# Side-chain swaps in a minibinder against a SpoIIAA-like protein

The site on this SpoIIAA-like protein from Spirosomataceae presents aromatic and aliphatic side chains along a helical stretch, bordered by loops and charged groups. A binder must cover that uneven, oily surface without crowding it or burying unpaired polar atoms. The starting binder has 82 residues and four helices.

Target sequence: MVQIETHFKCPVFSMKISGKTTQEDTRGYLSEMSKLIGKNENFGLLFDYPEGNLCRERGVIKLETTWFKHYRREFSKQCFGIAIVTKSFFMANVYHHIVQYLAKRTYGCPVNIFENRSDAQRWLMDLYLTPKQ

Starting binder: MSEFLSDEEFAAGIAYMQAILDSGSPDLSPRARAFLEEYKDRAARELKRLMREEGMSPEEAAAEFLASTSDDLDRLDELAAE

The predicted pose of the binder on its target:
């Protein structure tokens, strides 16, 4: 499910992923991200994993990295941040520094991991409202 | 049974990180990649030991592991700047 939230005048595109992420899921959200880039407006992303399952089907990472190689310049200019909501203890509490480092090099924007949606939304709002230099 | 990390949760965390490293993105220096390969494997190994052999809660084990690797995380920034 894809959803844009505007309650605080913050253009956040939300994606909820249940279970293992499939190639079909991935092509879906990459298509929506391509549309967002086409609007030439800034946006934030929120990926919500309500079951805590961050496992990915074979080929998903390659689809993502191929897409980002093509769109990295536009994406890093327009995306002000990516929030990941997961109940995975490992991702939220052990690897978070490494995931943030890797994701920033891949996406060119801040990335953070949260155990609840409210904290993620607040963080994205703060990024949206922060003057860029 | 306890609500601690399952084998599936450990496997999922390891598999995700390994798939990113295997895909060749981000474009990392060979030394930064080798560091992340070791860090990933060490994290899984040590957290299992701390939780299952030492009886630590997940929170205690994570704090212990991160404290033991604090200098290693600083080194990642150096290796990535190469």
């Amino acid at each position: 499910m894809v959803q844009i939230e505007t309650h605080f005048k913050c253009p956040v595109f939300s994606m909820k992923i249940s279970g293992k992420t499939t190639q079909e899921d991935t092509r879906g959200y990459l298509s929506e991200m391509s549309k967002l880039i086409g609007k030439n407006e800034n946006f934030g992303l929120l990926f919500d994993y309500p079951e805590g399952n961050l496992c990915r089907e074979r080929g998903v990472i390659k689809l993502e990295t191929t897409w980002f190689k093509h769109y990295r310049r536009e994406f890093s200019k327009q995306c002000f941040g990516i929030a990941i909501v997961t109940k995975s203890f490992f991702m939220a509490n052990v690897y978070h520094h490494i995931v943030q480092y890797l994701a920033k090099r891949t996406y060119g924007c801040p990335v953070n991991i949260f155990e609840n949606r409210s904290d993620a939304q607040r963080w994205l709002m703060d990024l949206y409202l922060t003057p860029k230099q | 049974m306890s609500e601690f990390l399952s084998d599936e949760e450990f496997a999922a965390g390891i598999a995700y990180m390994q798939a990113i490293l295997d895909s060749g993105s981000p474009d990392l220096s060979p030394r930064a990649r080798a560091f992340l390969e070791e860090y990933k494997d060490r994290a899984a190994r040590e957290l299992k030991r701390l939780m299952r052999e030492e009886g630590m809660s997940p929170e205690e084990a994570a704090a212990e592991f991160l404290a033991s690797t604090s200098d290693d995380l600083d080194r990642l920034d150096e290796l990535a700047a190469e």

All structures and binding effects here are computed predictions, and experiments might show otherwise. Each variant is made from the running best and compared with it.

(1) G to I at position 24, in helix 1, is predicted to strengthen binding. Glycine has no steady contact, whereas isoleucine nestles against target V99, L102, A103 and Y107 and forms a backbone hydrogen bond to T106. Burying this nonpolar patch probably helps, although the binder also shifts, altering contacts elsewhere. The swap is kept.

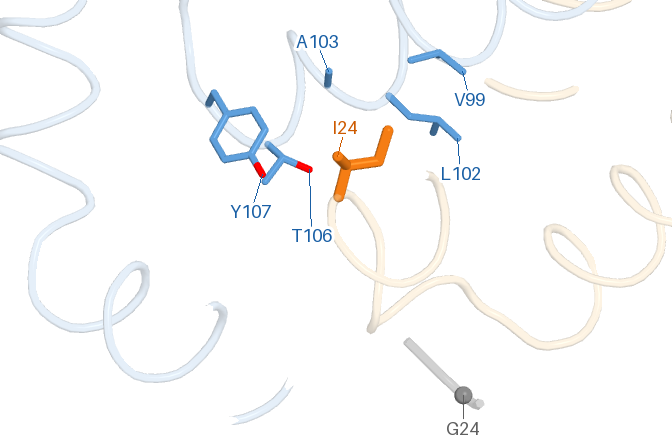
G to I at position 24, with the old binder overlaid on the new pose, shows the old residue in gray, the new in orange and target V99, L102, A103, T106 and Y107 in blue. Throughout, dashed lines are the polar contacts of just the one model drawn; the text counts only contacts that most of the models share.

(2) Y to F at position 16, in helix 1, is expected to give a stronger binder. The ring stays against target Y49, G52, N53, L54 and T86, loses its hydrogen bond to T86, and trades S88 and M91 for I84. This pocket may suit a plain ring because a hydroxyl is costly to strip of water. Binder F16 carries forward.

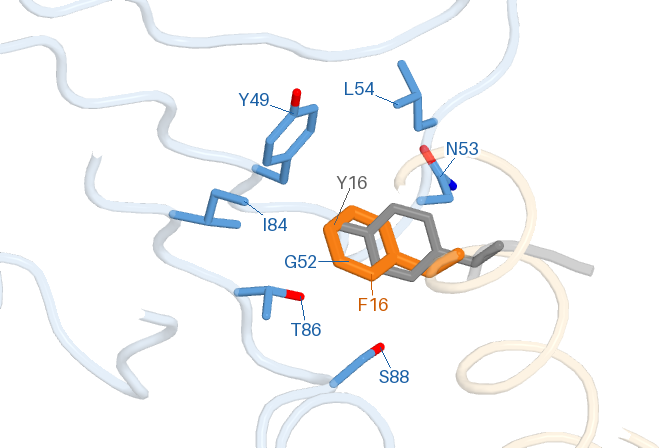
Y to F at position 16, among target Y49, L54, I84 and T86.

(3) L to Y at position 76, in helix 4, is predicted to weaken binding greatly. Leucine rests on target I98 and Y101, but the tyrosine variant cannot be placed reliably. The longer, rigid side chain may fit poorly against the target helix. Leucine stays.

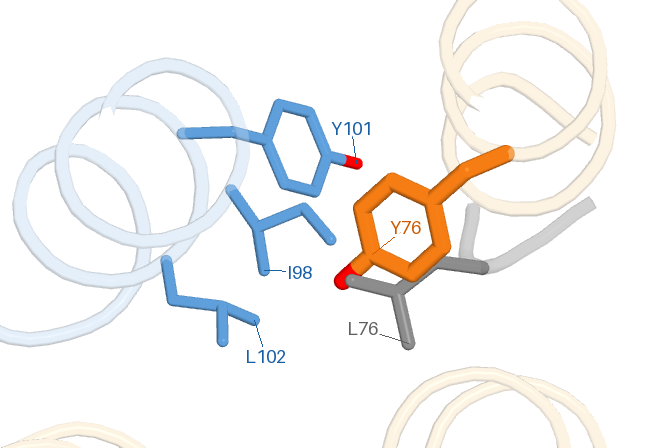
L to Y at position 76, beside target I98, Y101 and L102.

(4) With F to V at position 16, the variant is expected to be a far weaker binder. No dependable bound arrangement emerges. Valine is probably too short to span the pocket from target Y49 and L54 to I84, so phenylalanine remains.

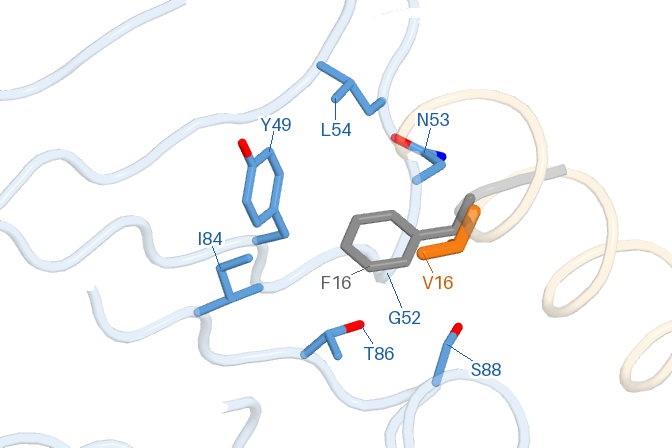
F to V at position 16, overlaid on the earlier pose near target Y49, L54 and I84.

(5) K to L at position 40, in helix 2, is predicted to weaken binding. Leucine sits against target Y95, which lysine only grazes. However, neighboring binder Y39 loses its contact with Y95 and its hydrogen bond to the target V94 backbone, which may outweigh the gain. The swap is dropped.

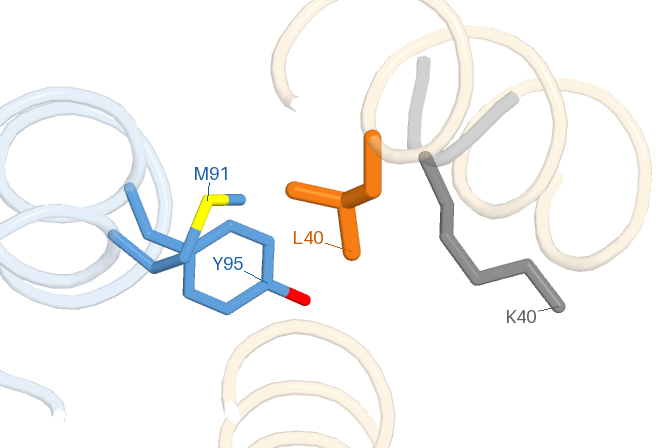
K to L at position 40, near target M91 and Y95.

(6) I to F at position 14, in helix 1, is predicted to strengthen binding. Isoleucine meets only target M91, while phenylalanine also reaches Y95, plausibly covering more hydrophobic surface. This variant becomes the running best.

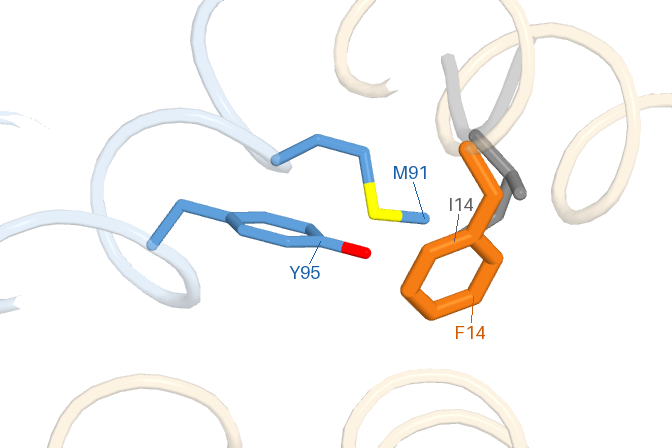
I to F at position 14, beside target M91 and Y95.

(7) M to D at position 17, in helix 1, is expected to make a much weaker binder. Methionine lies among target M91, A92, Y95 and I113. Aspartate hydrogen-bonds to target S88 and the M91 backbone, but these bonds probably cannot repay the cost of burying a charge. Methionine is retained.

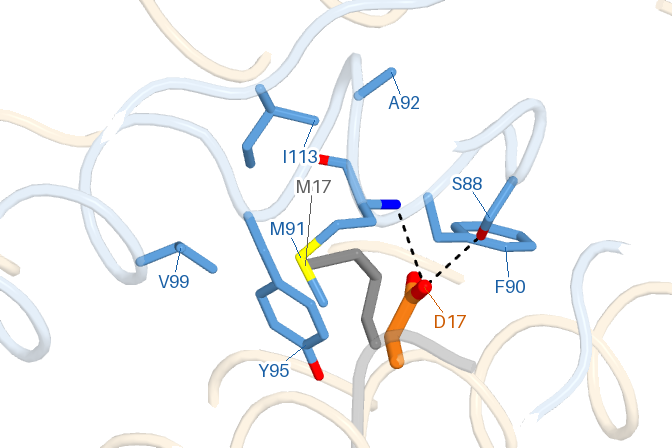
M to D at position 17, among target S88, M91, A92, Y95 and I113.

(8) A to N at position 19, in helix 1, leaves predicted binding about the same. Asparagine preserves alanine's contacts and adds hydrogen bonds to target R56 and the L54 backbone. These may merely replace bonds to water, and the running best keeps alanine.

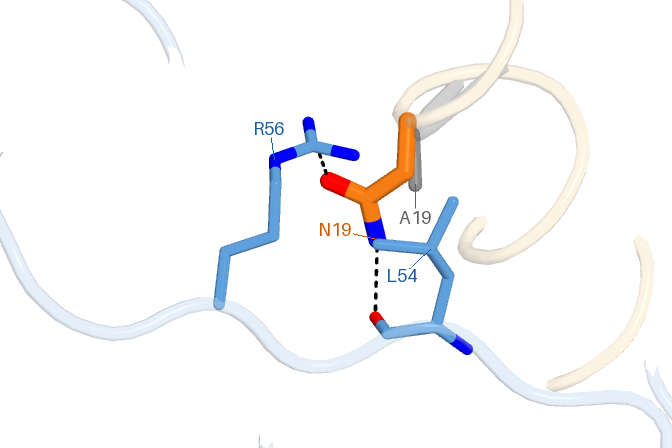
A to N at position 19, beside target L54 and R56.

(9) D to Y at position 77, in helix 4, is predicted to weaken binding sharply. Aspartate touches and hydrogen-bonds to target Y101, whereas the variant has no trustworthy placement. Lost charge or added bulk could be responsible. Aspartate stays.

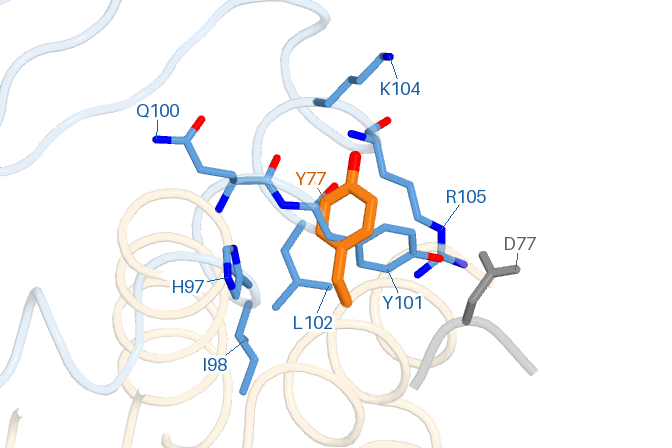
D to Y at position 77, overlaid on the earlier pose near target Y101, K104 and R105.

(10) After I to Y at position 24, a far weaker binder is expected. Isoleucine contacts target L102 and Y107, while tyrosine leaves the binding geometry uncertain. The patch seems to welcome an aliphatic side chain but lack room for a phenol ring, and isoleucine remains.

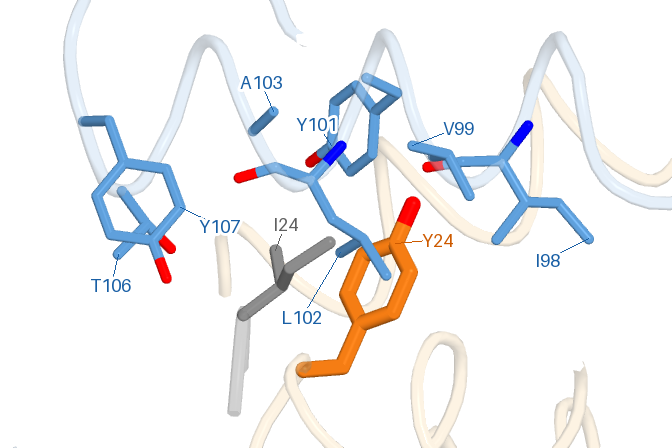
I to Y at position 24, overlaid on the earlier pose near target L102, T106 and Y107.

(11) F to R at position 14, L to Q at position 66 and A to L at position 80 are together predicted to strengthen binding. Arginine gives up target M91 and only brushes Y95. In helix 3, glutamine replaces glancing contacts with a hydrogen bond to the target V94 backbone and packing against H96. In helix 4, binder L80 leans on target R105, where alanine makes a backbone hydrogen bond. No single swap can take the credit, and all three carry forward.

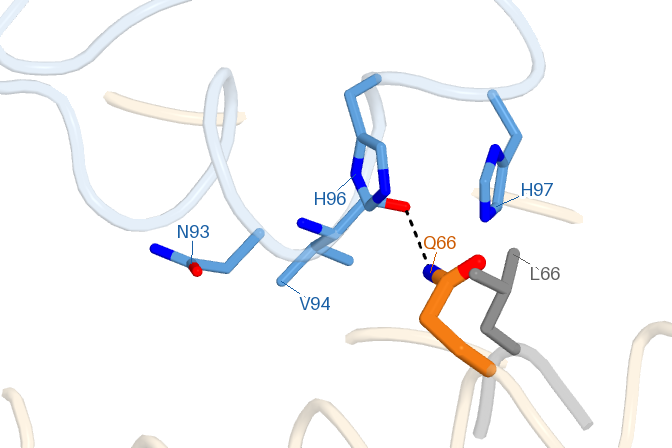
L to Q at position 66, near target N93, V94, H96 and H97.

(12) L to W at position 5, in the binder's opening loop, is predicted to weaken binding substantially. Leucine covers target F89 and F90, whereas tryptophan lies on F90 and M91. Distant contacts also change, suggesting that the large ring disturbs how the binder sits. The swap is rejected.

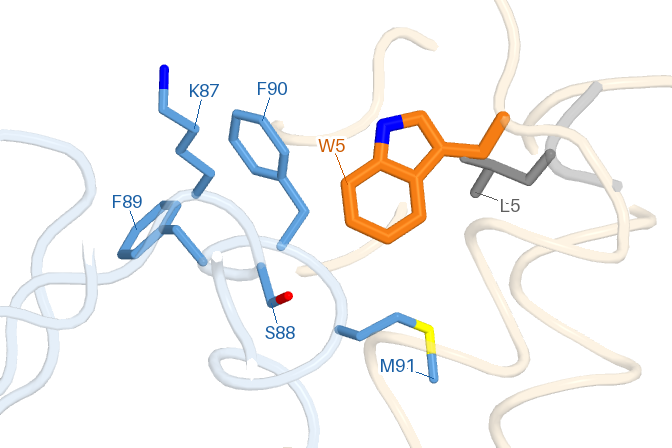
L to W at position 5, near target F89, F90 and M91.

(13) I to L at position 20, in helix 1, is predicted to leave binding essentially unchanged. Both isomers contact target Y49 and M91, so the branch point appears to matter little. Isoleucine stays.

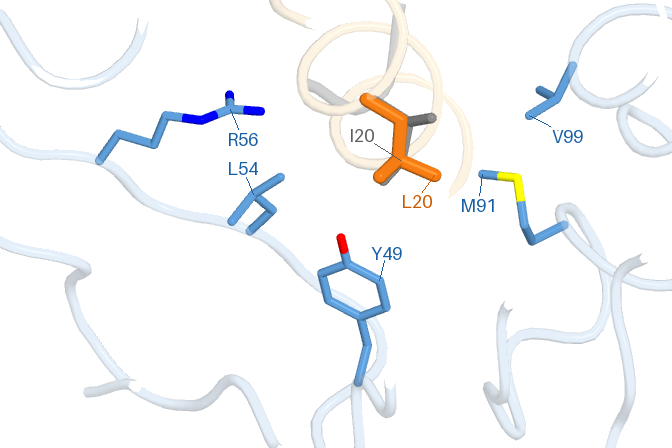
I to L at position 20, near target Y49, L54 and M91.

(14) A variant with F to W at position 10, M to I at position 17 and L to G at position 76 is expected to be a much weaker binder. Binder W10 and I17 still meet the target, both reaching its M91, but glycine abandons target I98, Y101 and L102. That gap and glycine's poor helix-forming tendency are plausible causes, though the swaps are not separated. None is kept.

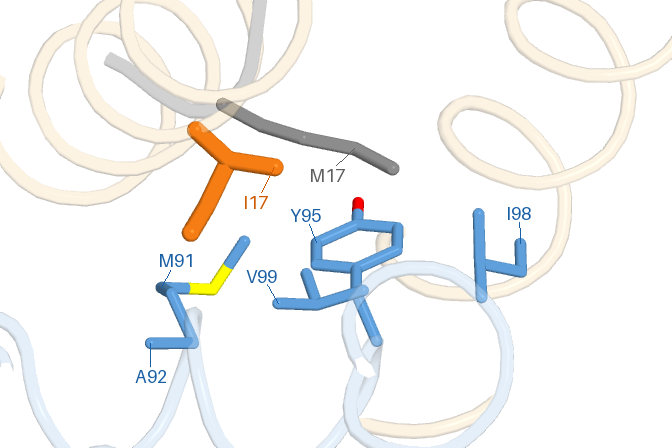
M to I at position 17, among target M91, A92, Y95 and I98.

(15) Q to M at position 66 is predicted to weaken binding. Methionine lies against target V94 and H97 but loses glutamine's H96 contact and its hydrogen bond to the V94 backbone. An amide donor therefore seems useful here, and glutamine remains.

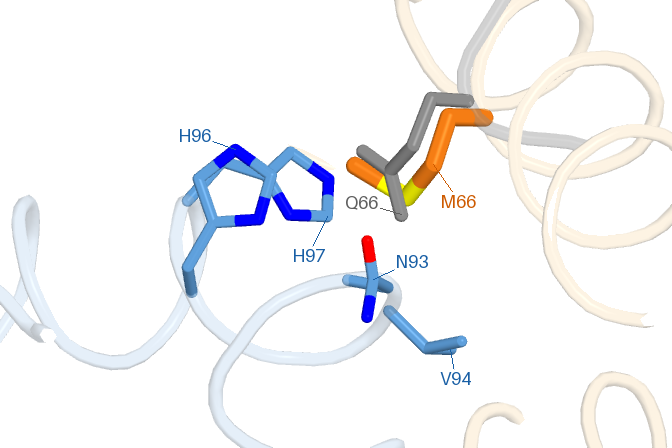
Q to M at position 66, beside target V94, H96 and H97.

(16) With P to S at position 58, in helix 3, predicted binding weakens greatly. Proline rests against target F89, while serine merely skims F90, and binder L5 also loses F89. The nonpolar proline ring probably suits that aromatic face better than a hydroxyl does. Proline is retained.

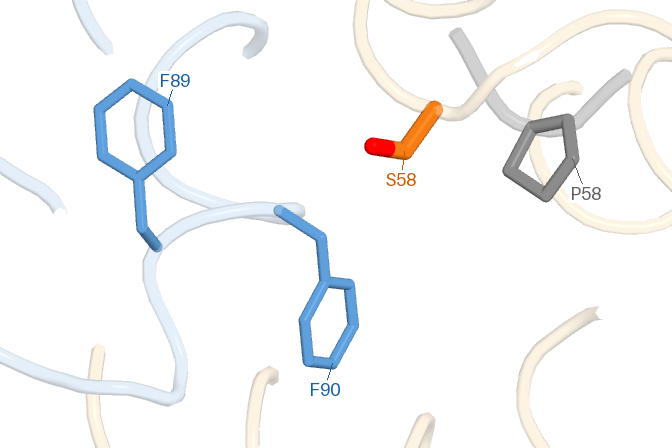
P to S at position 58, near target F89 and F90.

(17) K to L at position 40, now made in the updated running best, is again expected to give a weaker binder. Both residues contact target Y95, and leucine adds a backbone hydrogen bond to it. Yet binder Y39 once more loses its bond to target V94, supporting the idea that this bond matters. Lysine stays.

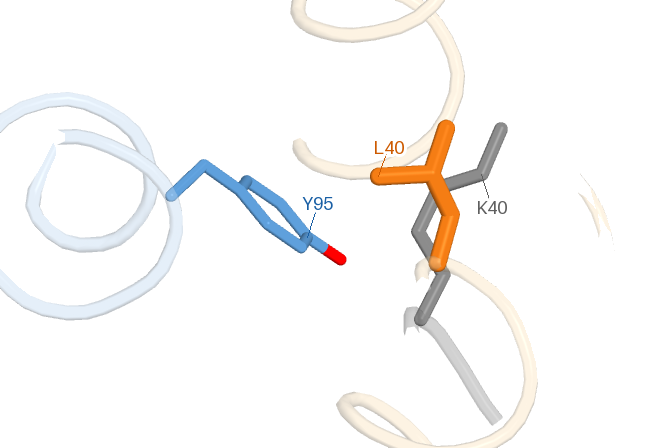
K to L at position 40, beside target Y95.

(18) L to Y at position 76, also repeated in this background, is predicted to weaken binding severely. Leucine spans target I98, Y101 and L102, but tyrosine retains only I98, which again suggests a mismatch in shape. The swap is dropped.

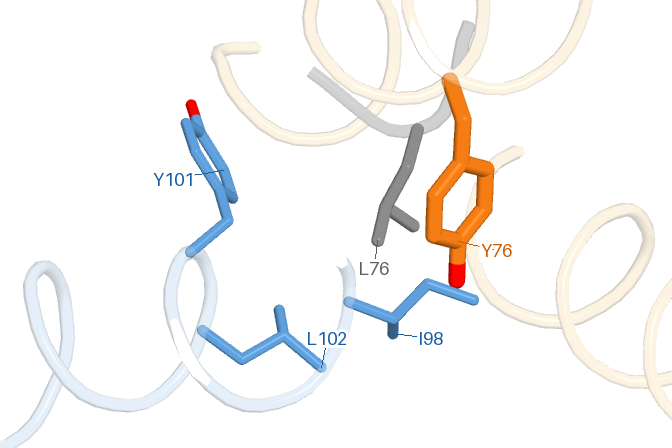
L to Y at position 76, near target I98, Y101 and L102.

(19) K to Q at position 40 is expected to yield a far weaker binder. Both side chains touch target Y95, so local contacts do not explain the result. Farther away, binder L5 loses target F89 and binder F10 loses target F90, which may contribute. Lysine is retained.

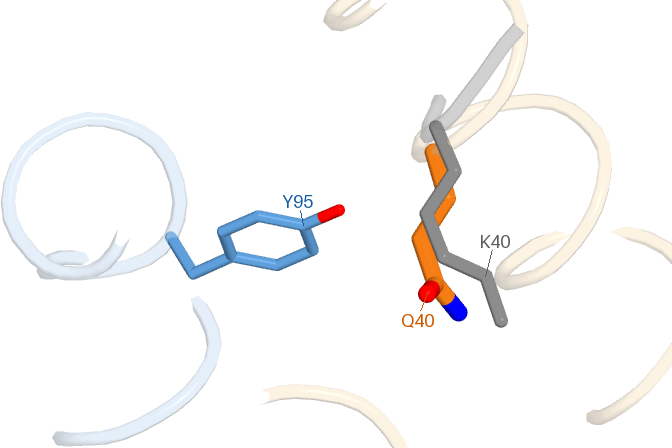
K to Q at position 40, beside target Y95.

The overall best is variant 11, which differs from the start by R14, F16, I24, Q66 and L80. It is expected to be a far stronger binder, and its interface is modelled with confidence.

Final binder: MSEFLSDEEFAAGRAFMQAILDSISPDLSPRARAFLEEYKDRAARELKRLMREEGMSPEEAAAEFQASTSDDLDRLDELLAE

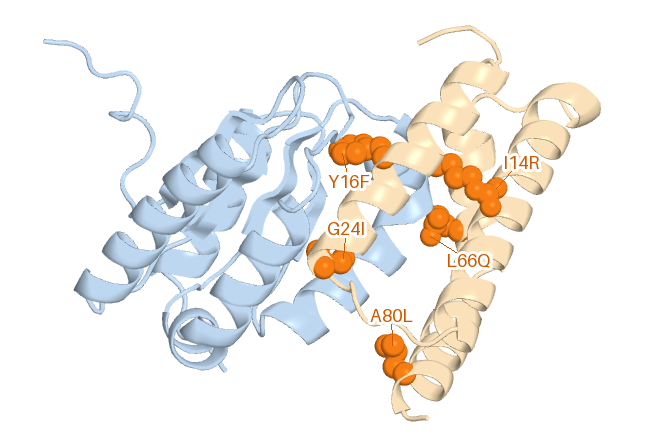
The final complex, with the target in pale blue, the binder in pale orange and side chains that differ from the start as orange spheres.

Against this target, the predictions favor closely sized nonpolar side chains: phenylalanine at binder position 16 by target Y49 and L54, isoleucine at 24 by target L102 and Y107, methionine at 17 by target Y95, and leucine at 76 across target I98, Y101 and L102. Binder L5 and P58 cover target F89. Among polar residues, they favor glutamine at 66 for the target V94 backbone, aspartate at 77 for a hydrogen bond to target Y101 and a salt bridge with R105, and lysine at 40. Positions 19 and 20 tolerate the modest swaps tried. The predictions disfavor large rings at 5, 24, 76 and 77, valine or tyrosine at 16, a negative charge at 17, serine at 58, methionine at 66, and leucine or glutamine at 40.